# Designing a minibinder for a bacterial DUF3224 protein

The target is a bacterial DUF3224 domain-containing protein. Its binding site consists of strands bearing aromatic, aliphatic and small polar side chains, bordered by loops with several acidic residues.

Target sequence: MSLEPHDDEGEPVPRATGGFHIDSWDQDTIDDREGATIGRVHITKTFHGDLEGTSTADLLTATGQVDGSAAYVAFERFTGTAHGHKGSFVLHHTATGSGGTRSLSWTILPDSGTGDLSGVTGGGDIAIEEDGTHTYVLDYELP

Starting minibinder, 89 residues: MSEEEQRKALEELIEEYKGQKKALKWIKRVYRFWEKYYKDPRIFKHLEVAVLELLEAERKKKEEGLSDEEFAKEVKQVYEKLLIILMGV

Backbone model:
């Protein structure tokens, strides 16, 4: 495994790190059947660190009844700067968890970049640290 | 947070709401939910927010005429939020 992410020309890819805060949480229930609930959430976030700006995320959620079973799918639009490159892009964002295990995908939608971020590609991860803060890593490439 | 720091924070929250029966009830219920997540430290700070949201739902029921059905829905949404936040969002 490479010690650093690389693009297809062998150059190290930029890696943006930092954190974010959730600024708002607007939640509705779609289908509240016994056993599982389908819902939606509109989230806004403020990013700090190598990403500076805001995002909106629109989640379709599913929650089970036992041992923290839940999942969501989402599109998230970030607007701001990545290492000073100004623009916006959309991420395809999913997560699933059950019984203390979790998987998450946070991937830039190709051809969604604008401004200085036109042509951006990549993906990353989001973590909740032991102190409850949200952190991210985003490995991205620009043309 | 260490387990000791979590216990201290819980004790301080209980003391803050000493004599407030509904608040202590919600603190107990929310922390029982957290125990089912194997005392996951990552969600611990969100538990205090959840208690405040549940108390706000109680206030709406008392002061704004929230129905029993509407109240139950708000309570459920607070727990759903905790589950979803644990995913990473």
């Amino acid at each position: 495994m490479s010690l650093e992410p690389h693009d297809d020309e062998g150059e190290p890819v930029p890696r943006a790190t930092g954190g974010f805060h959730i600024d708002s949480w607007d939640q509705d229930t779609i289908d509240d059947r016994e056993g599982a609930t389908i819902g939606r959430v509109h989230i806004t976030k403020t990013f700090h660190g190598d990403l500076e700006g805001t995002s909106t995320a629109d989640l379709l959620t599913a929650t089970g009844q036992v041992d923290g079973s839940a999942a969501y799918v989402a599109f998230e639009r970030f607007t701001g700067t990545a290492h000073g490159h100004k623009g916006s892009f959309v991420l395809h964002h999913t997560a699933t968890g059950s019984g203390g295990t979790r998987s998450l995908s946070w991937t830039i939608l190709p051809d969604s970049g604008t401004g200085d971020l036109s042509g951006v590609t990549g993906g990353g991860d989001i973590a909740i640290e032991e102190d409850g803060t949200h952190t991210y890593v985003l490995d991205y490439e620009l043309p | 947070m260490s387990e000791e720091e979590q216990r201290k924070a819980l004790e301080e929250l209980i003391e803050e709401y000493k004599g407030q029966k509904k608040a202590l009830k919600w603190i107990k219920r929310v922390y029982r939910f957290w125990e089912k997540y194997y005392k996951d430290p990552r969600i611990f700070k969100h538990l205090e927010v959840a208690v405040l949201e549940l108390l706000e739902a109680e206030r709406k029921k008392k002061e704004e005429g929230l129905s029993d059905e509407e109240f139950a829905k708000e309570v459920k949404q607070v727990y759903e939020k905790l589950l979803i936040i644990l995913m990473g969002v």

All structures and binding outcomes here are computed, not measured. Each round alters the parent sequence, meaning the best binder so far.

1. What happens when the binder's fourth helix takes Lys76 to Arg and Met87 to Leu? Predicted binding is essentially unchanged, and neither change is kept. Arg76 preserves the salt bridge to target Asp32 but loses the hydrogen bond to Thr37. Leu87 still lies against target Ala70, Tyr72 and Ala95, exchanging Thr96 and Gly97 for Ala71.

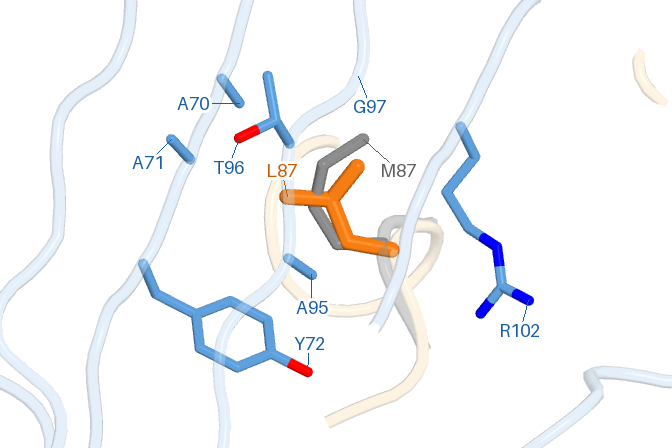
Met87 to Leu, with the old side chain gray, the new one orange, and target residues including Ala70, Tyr72 and Ala95 blue. The close-ups each come from a single predicted structure, whose polar contacts are dashed; only those that persist from model to model count as bonds in the text.

2. How does the binder fare with Tyr37 to Ser in helix 2 and Lys76 to His? Predicted binding stays about level, so the parent sequence stands. Ser37 loses touch with target Gly68, and His76 rests on target Thr37 without bridging to Asp32. A new salt bridge from binder Lys36 to target Asp67 may compensate.

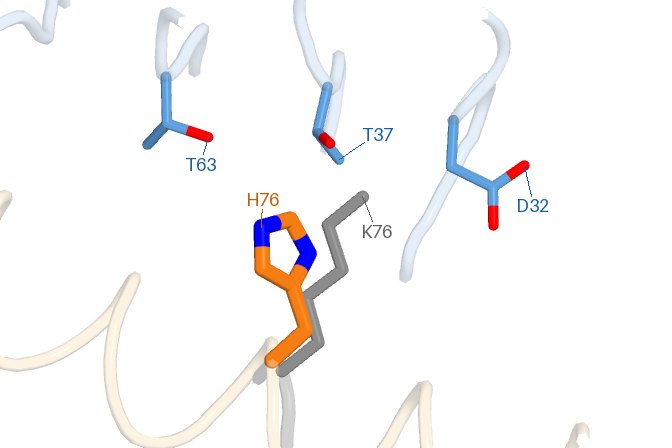
Lys76 to His, beside target Asp32, Thr37 and Thr63.

3. What follows from Met1 to Asn at the N-terminus and Gln77 to Lys in helix 4? The pair has little predicted effect and is set aside. Met1 only grazes the target to begin with. Lys77 stays on target Gln27 but loses the hydrogen bond to Thr29, suggesting that bond is dispensable.

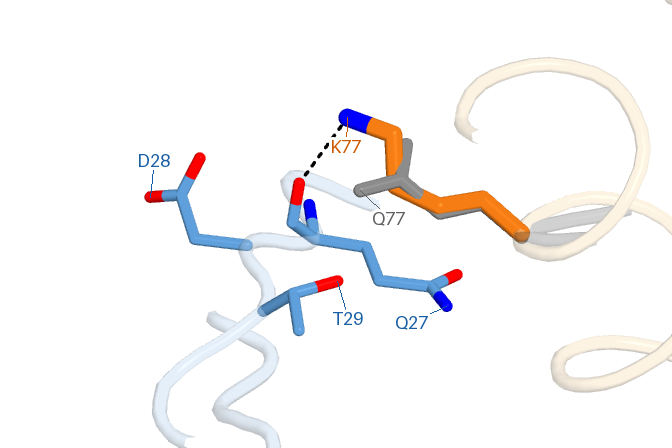
Gln77 to Lys, beside target Gln27, Asp28 and Thr29.

4. What do Lys61 to Tyr in helix 3 and Met87 to Leu do together? They are predicted to strengthen binding greatly, and both enter the parent sequence. Leu87 packs as in round 1, while neither residue at position 61 makes a lasting target contact. Elsewhere, binder Arg29 gains a hydrogen bond to the backbone of target Gln65, and binder Arg32 a salt bridge to target Asp67. These may help, but the contacts do not clearly explain so large a gain, and neither change can be credited alone.

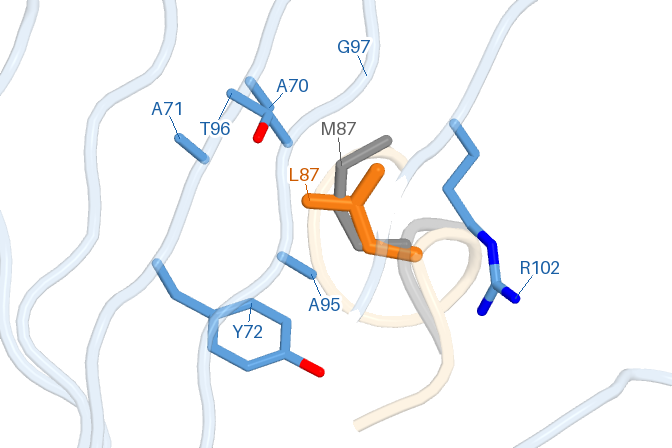
Met87 to Leu, among target Ala70, Ala71, Tyr72 and Ala95.

5. What is the effect of Arg29 to Met in helix 2 with Leu87 to Gly? Predicted binding barely moves, and neither is adopted. Met29 trades polar bonds to target Gln65 and Asp67 for packing against Val66. Gly87 gives up all side-chain packing, but its backbone bonds to target Tyr72. New contacts, including binder Glu80 with target Thr37, may offset the losses.

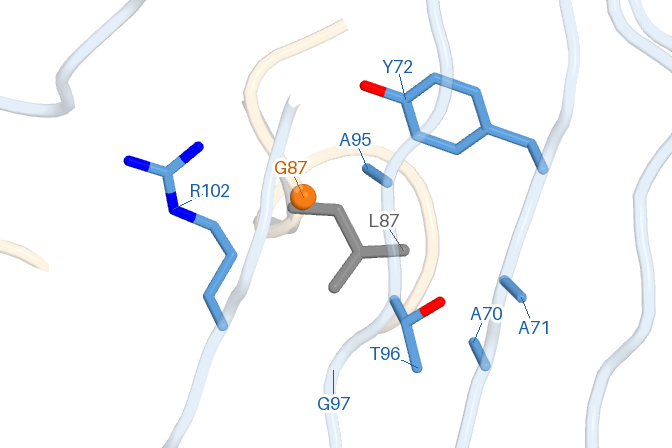
Leu87 to Gly, near target Ala70, Tyr72 and Ala95.

6. How do Arg29 to His and, in helix 4, Glu80 to His compare with the parent sequence? Predicted binding is similar, so both are left out. His29 hydrogen-bonds to target Asp67 in place of the salt bridge. His80 leaves target Gln27 to lie across Thr37, Thr61, Ala62 and Thr63, bonding to Thr61 and Thr63 in what seems an even exchange.

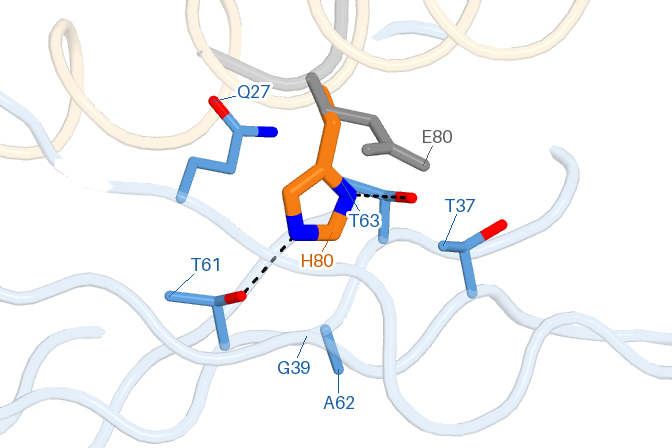
Glu80 to His, with target Gln27, Thr37, Thr61 and Thr63.

7. What comes of Tyr79 to Lys and Ile85 to Thr, both in helix 4? They are predicted to impair binding severely and are dropped. Lys79 turns a hydrogen bond with target Asp67 into a salt bridge, while binder Arg32 loses its own bridge there. Ile85 packs against target Ile22 and Trp25, whereas the smaller, polar Thr85 only skims the surface. Lost hydrophobic packing is a plausible cause, though either change could contribute.

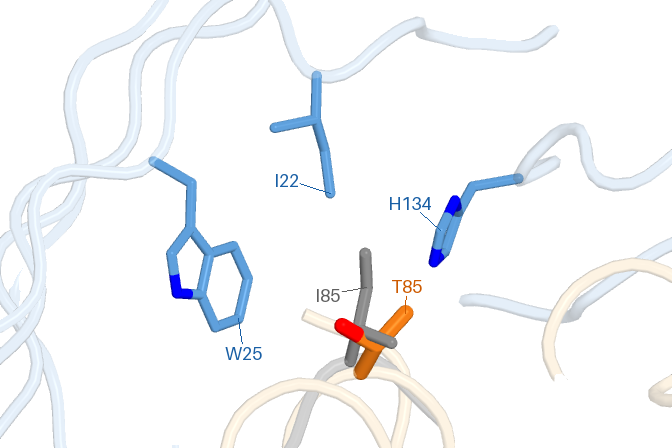
Ile85 to Thr, facing target Ile22, Trp25 and His134.

8. What happens with Lys45 to Gln in the binder's third helix and Leu87 to Lys? Predicted binding is about the same, and the parent sequence remains. Position 45 brushes target Asp131 and Gly132 either way. Lys87 lies along target Ala70 and Tyr72 and bonds to the Gly68 backbone, so its long hydrocarbon stem may stand in for leucine.

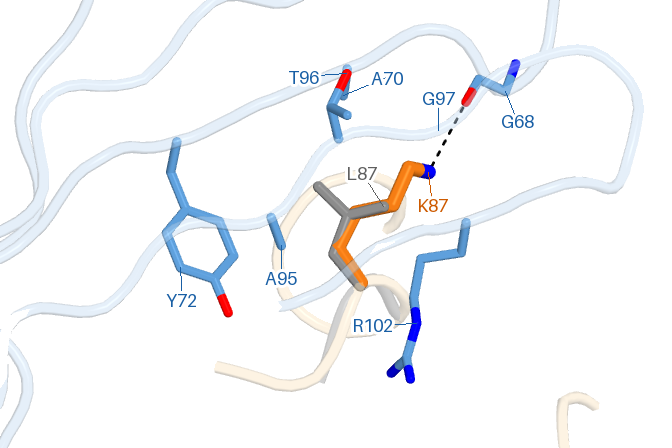
Leu87 to Lys, with target Gly68, Ala70, Tyr72 and Arg102.

9. How does the complex respond to Arg32 to Asn in binder helix 2 and Leu87 to Ile? Its predicted stability hardly shifts, and neither change is retained. Asn32 forfeits the salt bridge to target Asp67. Ile87 covers leucine's patch plus target Thr96 and Gly97, but lacks the backbone bond to Arg102. Neither lost bond appears essential.

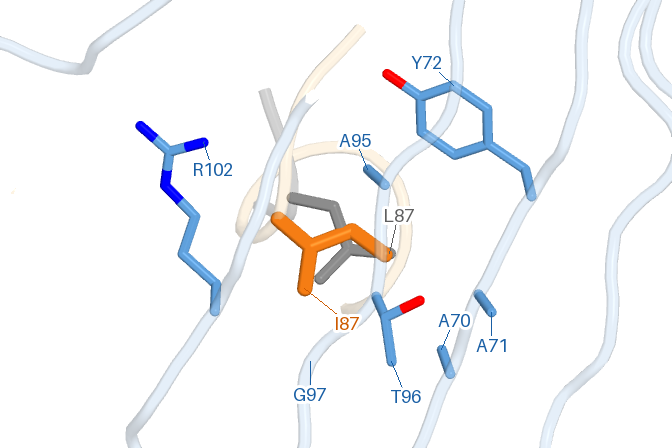
Leu87 to Ile, among target Tyr72, Ala95, Thr96 and Gly97.

10. What do Ile84 to Lys and Leu87 to Tyr do in helix 4? They are predicted to destabilize the complex sharply and are discarded. The binder cannot be placed reliably, so its new contacts are unknown. In the parent sequence, Ile84 nestles among target Trp25, Thr61, Thr63 and Tyr72. Burying a charge there is probably costly, though a bulky ring at position 87 could also be responsible.

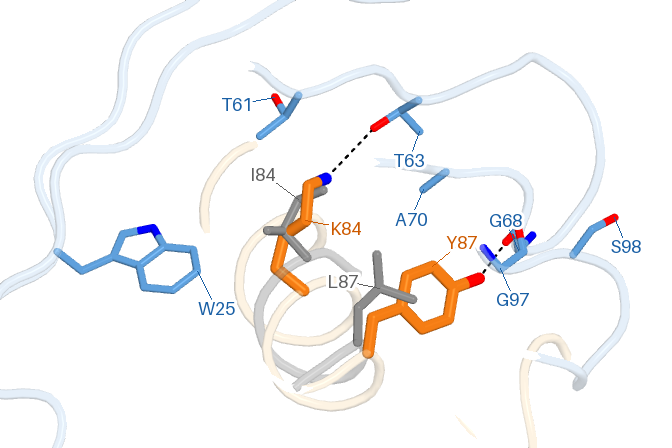
Ile84 to Lys and Leu87 to Tyr, with target Trp25, Thr61, Thr63 and Ala70.

11. What results from Glu58 to Tyr in helix 3 and Ile85 to Val? Predicted binding holds roughly steady, so neither goes forward. Position 58 stays off the interface. Val85 no longer reaches target Ile22, but it remains against Trp25 and its backbone bonds to His134, suggesting a smaller nonpolar residue suffices.

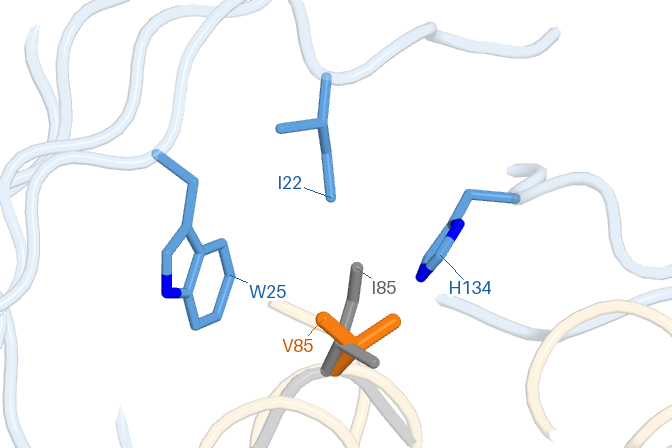
Ile85 to Val, facing target Ile22, Trp25 and His134.

12. How does the binder fare with Lys28 to Glu in helix 2 and Glu80 to Gln? Predicted binding is reduced, and the pair is rejected. Gln80 moves its hydrogen bond from target Gln27 to Thr37, which loses its bond to binder Lys76. Glu28 makes no steady contact, yet binder Arg29 and Arg32 lose bonds to target Gln65 and Asp67, respectively. Added negative charge may disturb these arginines, but the two changes cannot be separated.

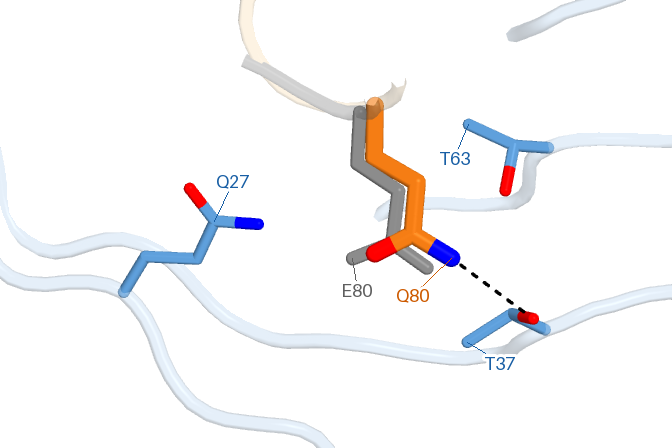
Glu80 to Gln, beside target Gln27, Thr37 and Thr63.

13. What follows from Arg42 to Met in a binder loop and Glu80 to His? There is little difference in predicted binding, and the parent sequence stays. Met42 holds on to target Glu129 and Glu130 but releases Ile128. His80 repeats its round 6 contacts, again suggesting that this threonine-rich surface does not require an acidic partner.

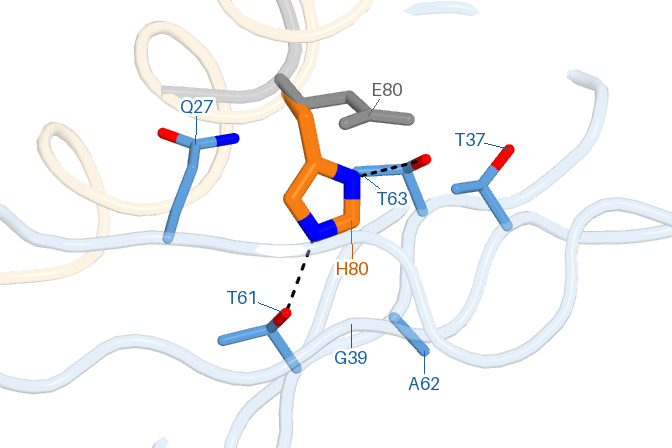
Glu80 to His, with target Thr37, Thr61, Ala62 and Thr63.

14. What is the effect of Ile85 to Leu and Leu86 to Trp, near the end of helix 4? Predicted binding is effectively unchanged, so neither is kept. Leu85, like valine, retains target Trp25 but not Ile22. The larger Trp86 presses against target Arg102 and Ile128, which leucine only grazes, with no evident net benefit.

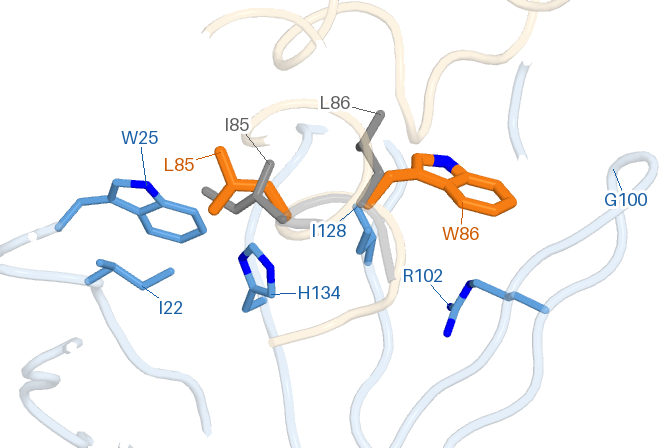
Ile85 to Leu and Leu86 to Trp, with target Trp25, Arg102, Ile128 and His134.

15. How do Pro41 to Asn in a binder loop and Lys81 to Phe in helix 4 perform? They leave predicted binding much as it is and are not adopted. Asn41, like proline, sits only lightly against the target loop around Glu130. Phe81 rests on target Trp25 as lysine does, so an aromatic ring seems to add little.

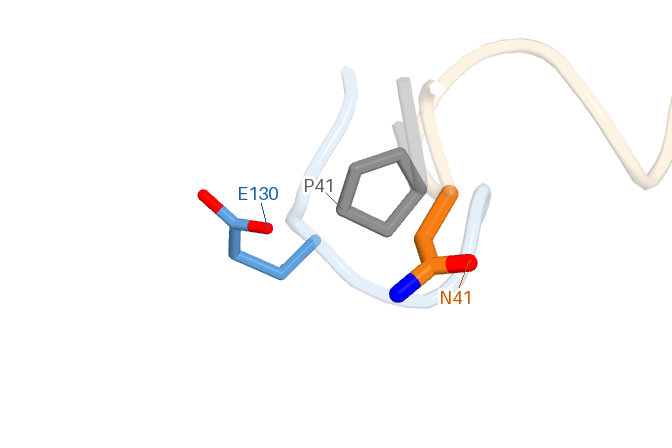
Pro41 to Asn, near target Glu130.

16. What comes of Arg42 to Lys with Leu83 to Val in helix 4? The pair is predicted to improve binding and joins the parent sequence. Lys42 keeps arginine's contacts with target Ile128, Glu129 and Glu130. The shorter Val83 stays on target Gly68 and Ala70 but leaves Thr63, while binder Arg29 gains hydrogen bonds to the backbone of target Gly64 and Val66. That loop may fit more snugly, although the same bonds appear in rounds 11 and 14 without a gain, so the cause is uncertain.

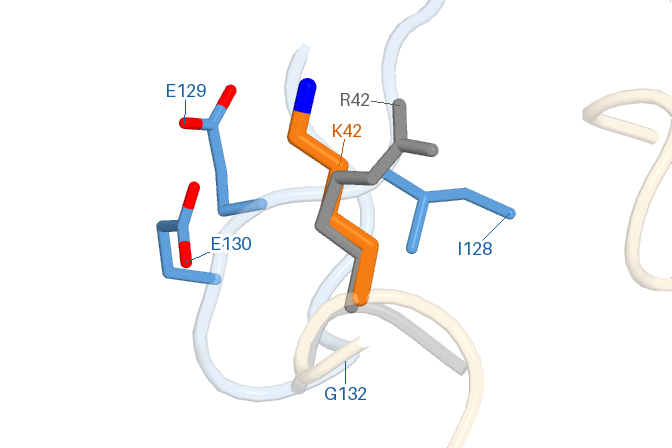
Arg42 to Lys, beside target Ile128, Glu129 and Glu130.

17. What happens with Lys81 to Val and Leu87 to Pro? Predicted binding is greatly reduced, and both are dropped. Val81 still touches target Trp25. Pro87 meets only target Thr96, abandoning Ala70, Ala71, Tyr72, Ala95 and Arg102. Because glycine is tolerated here in round 5, lost packing alone is an unlikely explanation; proline, which lacks a backbone NH, may distort the end of the helix.

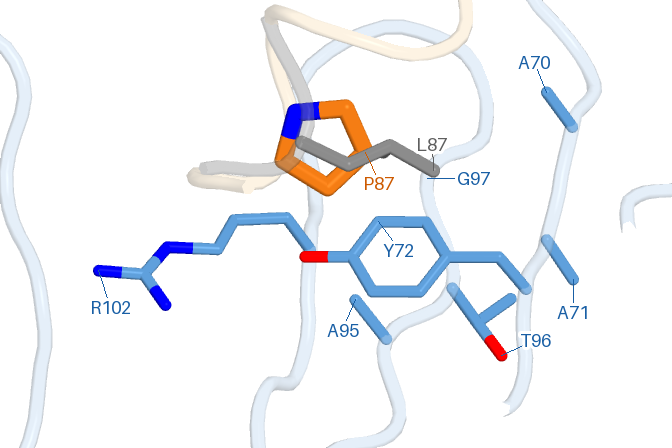
Leu87 to Pro, near target Tyr72, Thr96 and Arg102.

18. How does the complex respond to Asp68 to Tyr in binder helix 4 and Ile85 to Thr? The changes are predicted to weaken binding greatly and are not kept. Position 68 has no lasting target contact either way. Thr85 loosens the packing against target Ile22 and Trp25, and binder Arg29 loses its bonds to the target backbone. With round 7, this points to threonine's polarity as the likely problem, since similarly sized valine is tolerated.

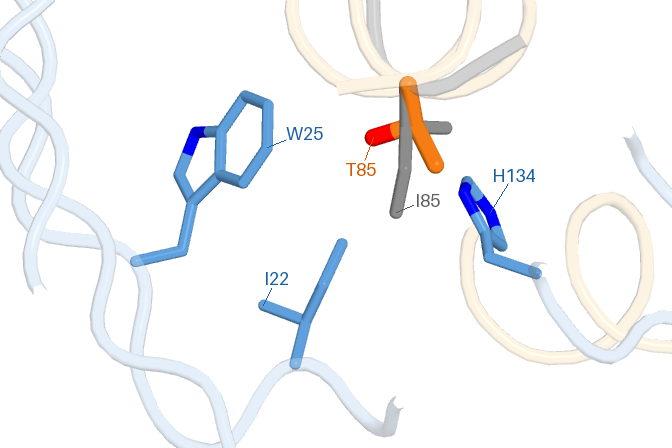
Ile85 to Thr, with target Ile22, Trp25 and His134.

19. What results from Lys42 to Asp and Gln77 to Tyr? Predicted binding is comparable, leaving the parent sequence in place. Asp42 loses target Ile128 but stays on Glu129 and bonds to the Glu130 backbone. Tyr77 extends from target Gln27 to Asp28 and hydrogen-bonds to Thr29, which may balance any cost of placing an acid beside two glutamates.

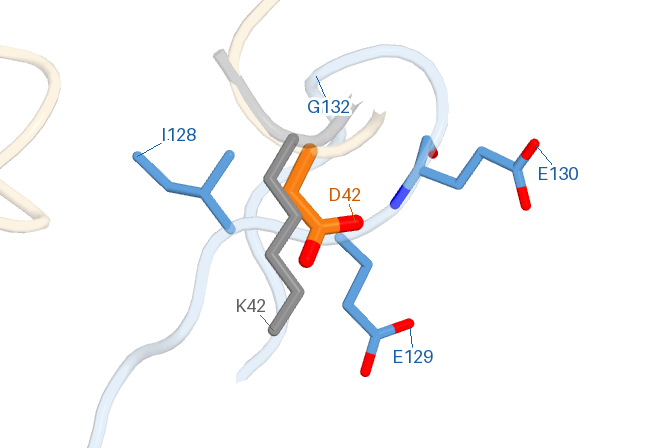
Lys42 to Asp, beside target Ile128, Glu129 and Glu130.

The best design overall comes from round 16 and is predicted to bind far better than the start. It carries Arg42 to Lys, Lys61 to Tyr, Leu83 to Val and Met87 to Leu.

Final sequence: MSEEEQRKALEELIEEYKGQKKALKWIKRVYRFWEKYYKDPKIFKHLEVAVLELLEAERKYKEEGLSDEEFAKEVKQVYEKLVIILLGV

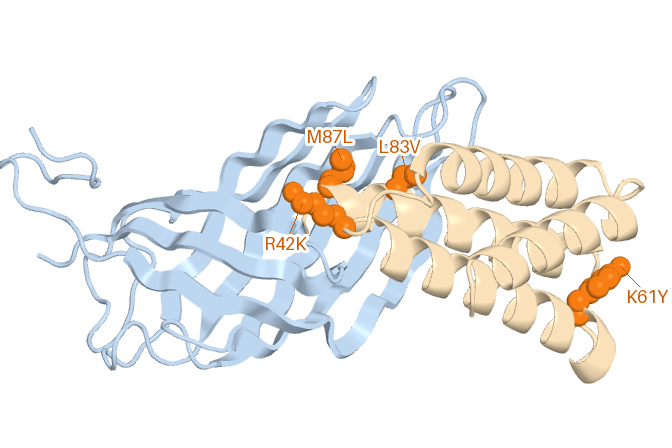
The final complex, with the target pale blue, the binder pale orange, and side chains that differ from the start as orange spheres.

The predictions favor a binder that lays a nonpolar face of helix 4 across the target's strands. Binder Ile84, Ile85 and the terminal Val89 gather around target Trp25, and the Val89 backbone bonds to target Lys45 and Tyr72. Position 85 accepts isoleucine, valine or leucine, and a compact valine fits at 83. Leucine suits position 87, against target Ala70, Tyr72 and Ala95, though several other residues are tolerated.

Around this core, the favored design makes polar contacts: binder Arg29 and Arg32 with the target's Asp67 loop, binder Lys76 with target Asp32, and binder Glu80 with target Gln27. These are more forgiving, as is binder position 42. The predictions argue most clearly against threonine at 85. They also disfavor proline at 87, lysine at 84 combined with tyrosine at 87, and, less strongly, glutamate at 28 combined with glutamine at 80, although each of those warnings rests on a single variant with two changes.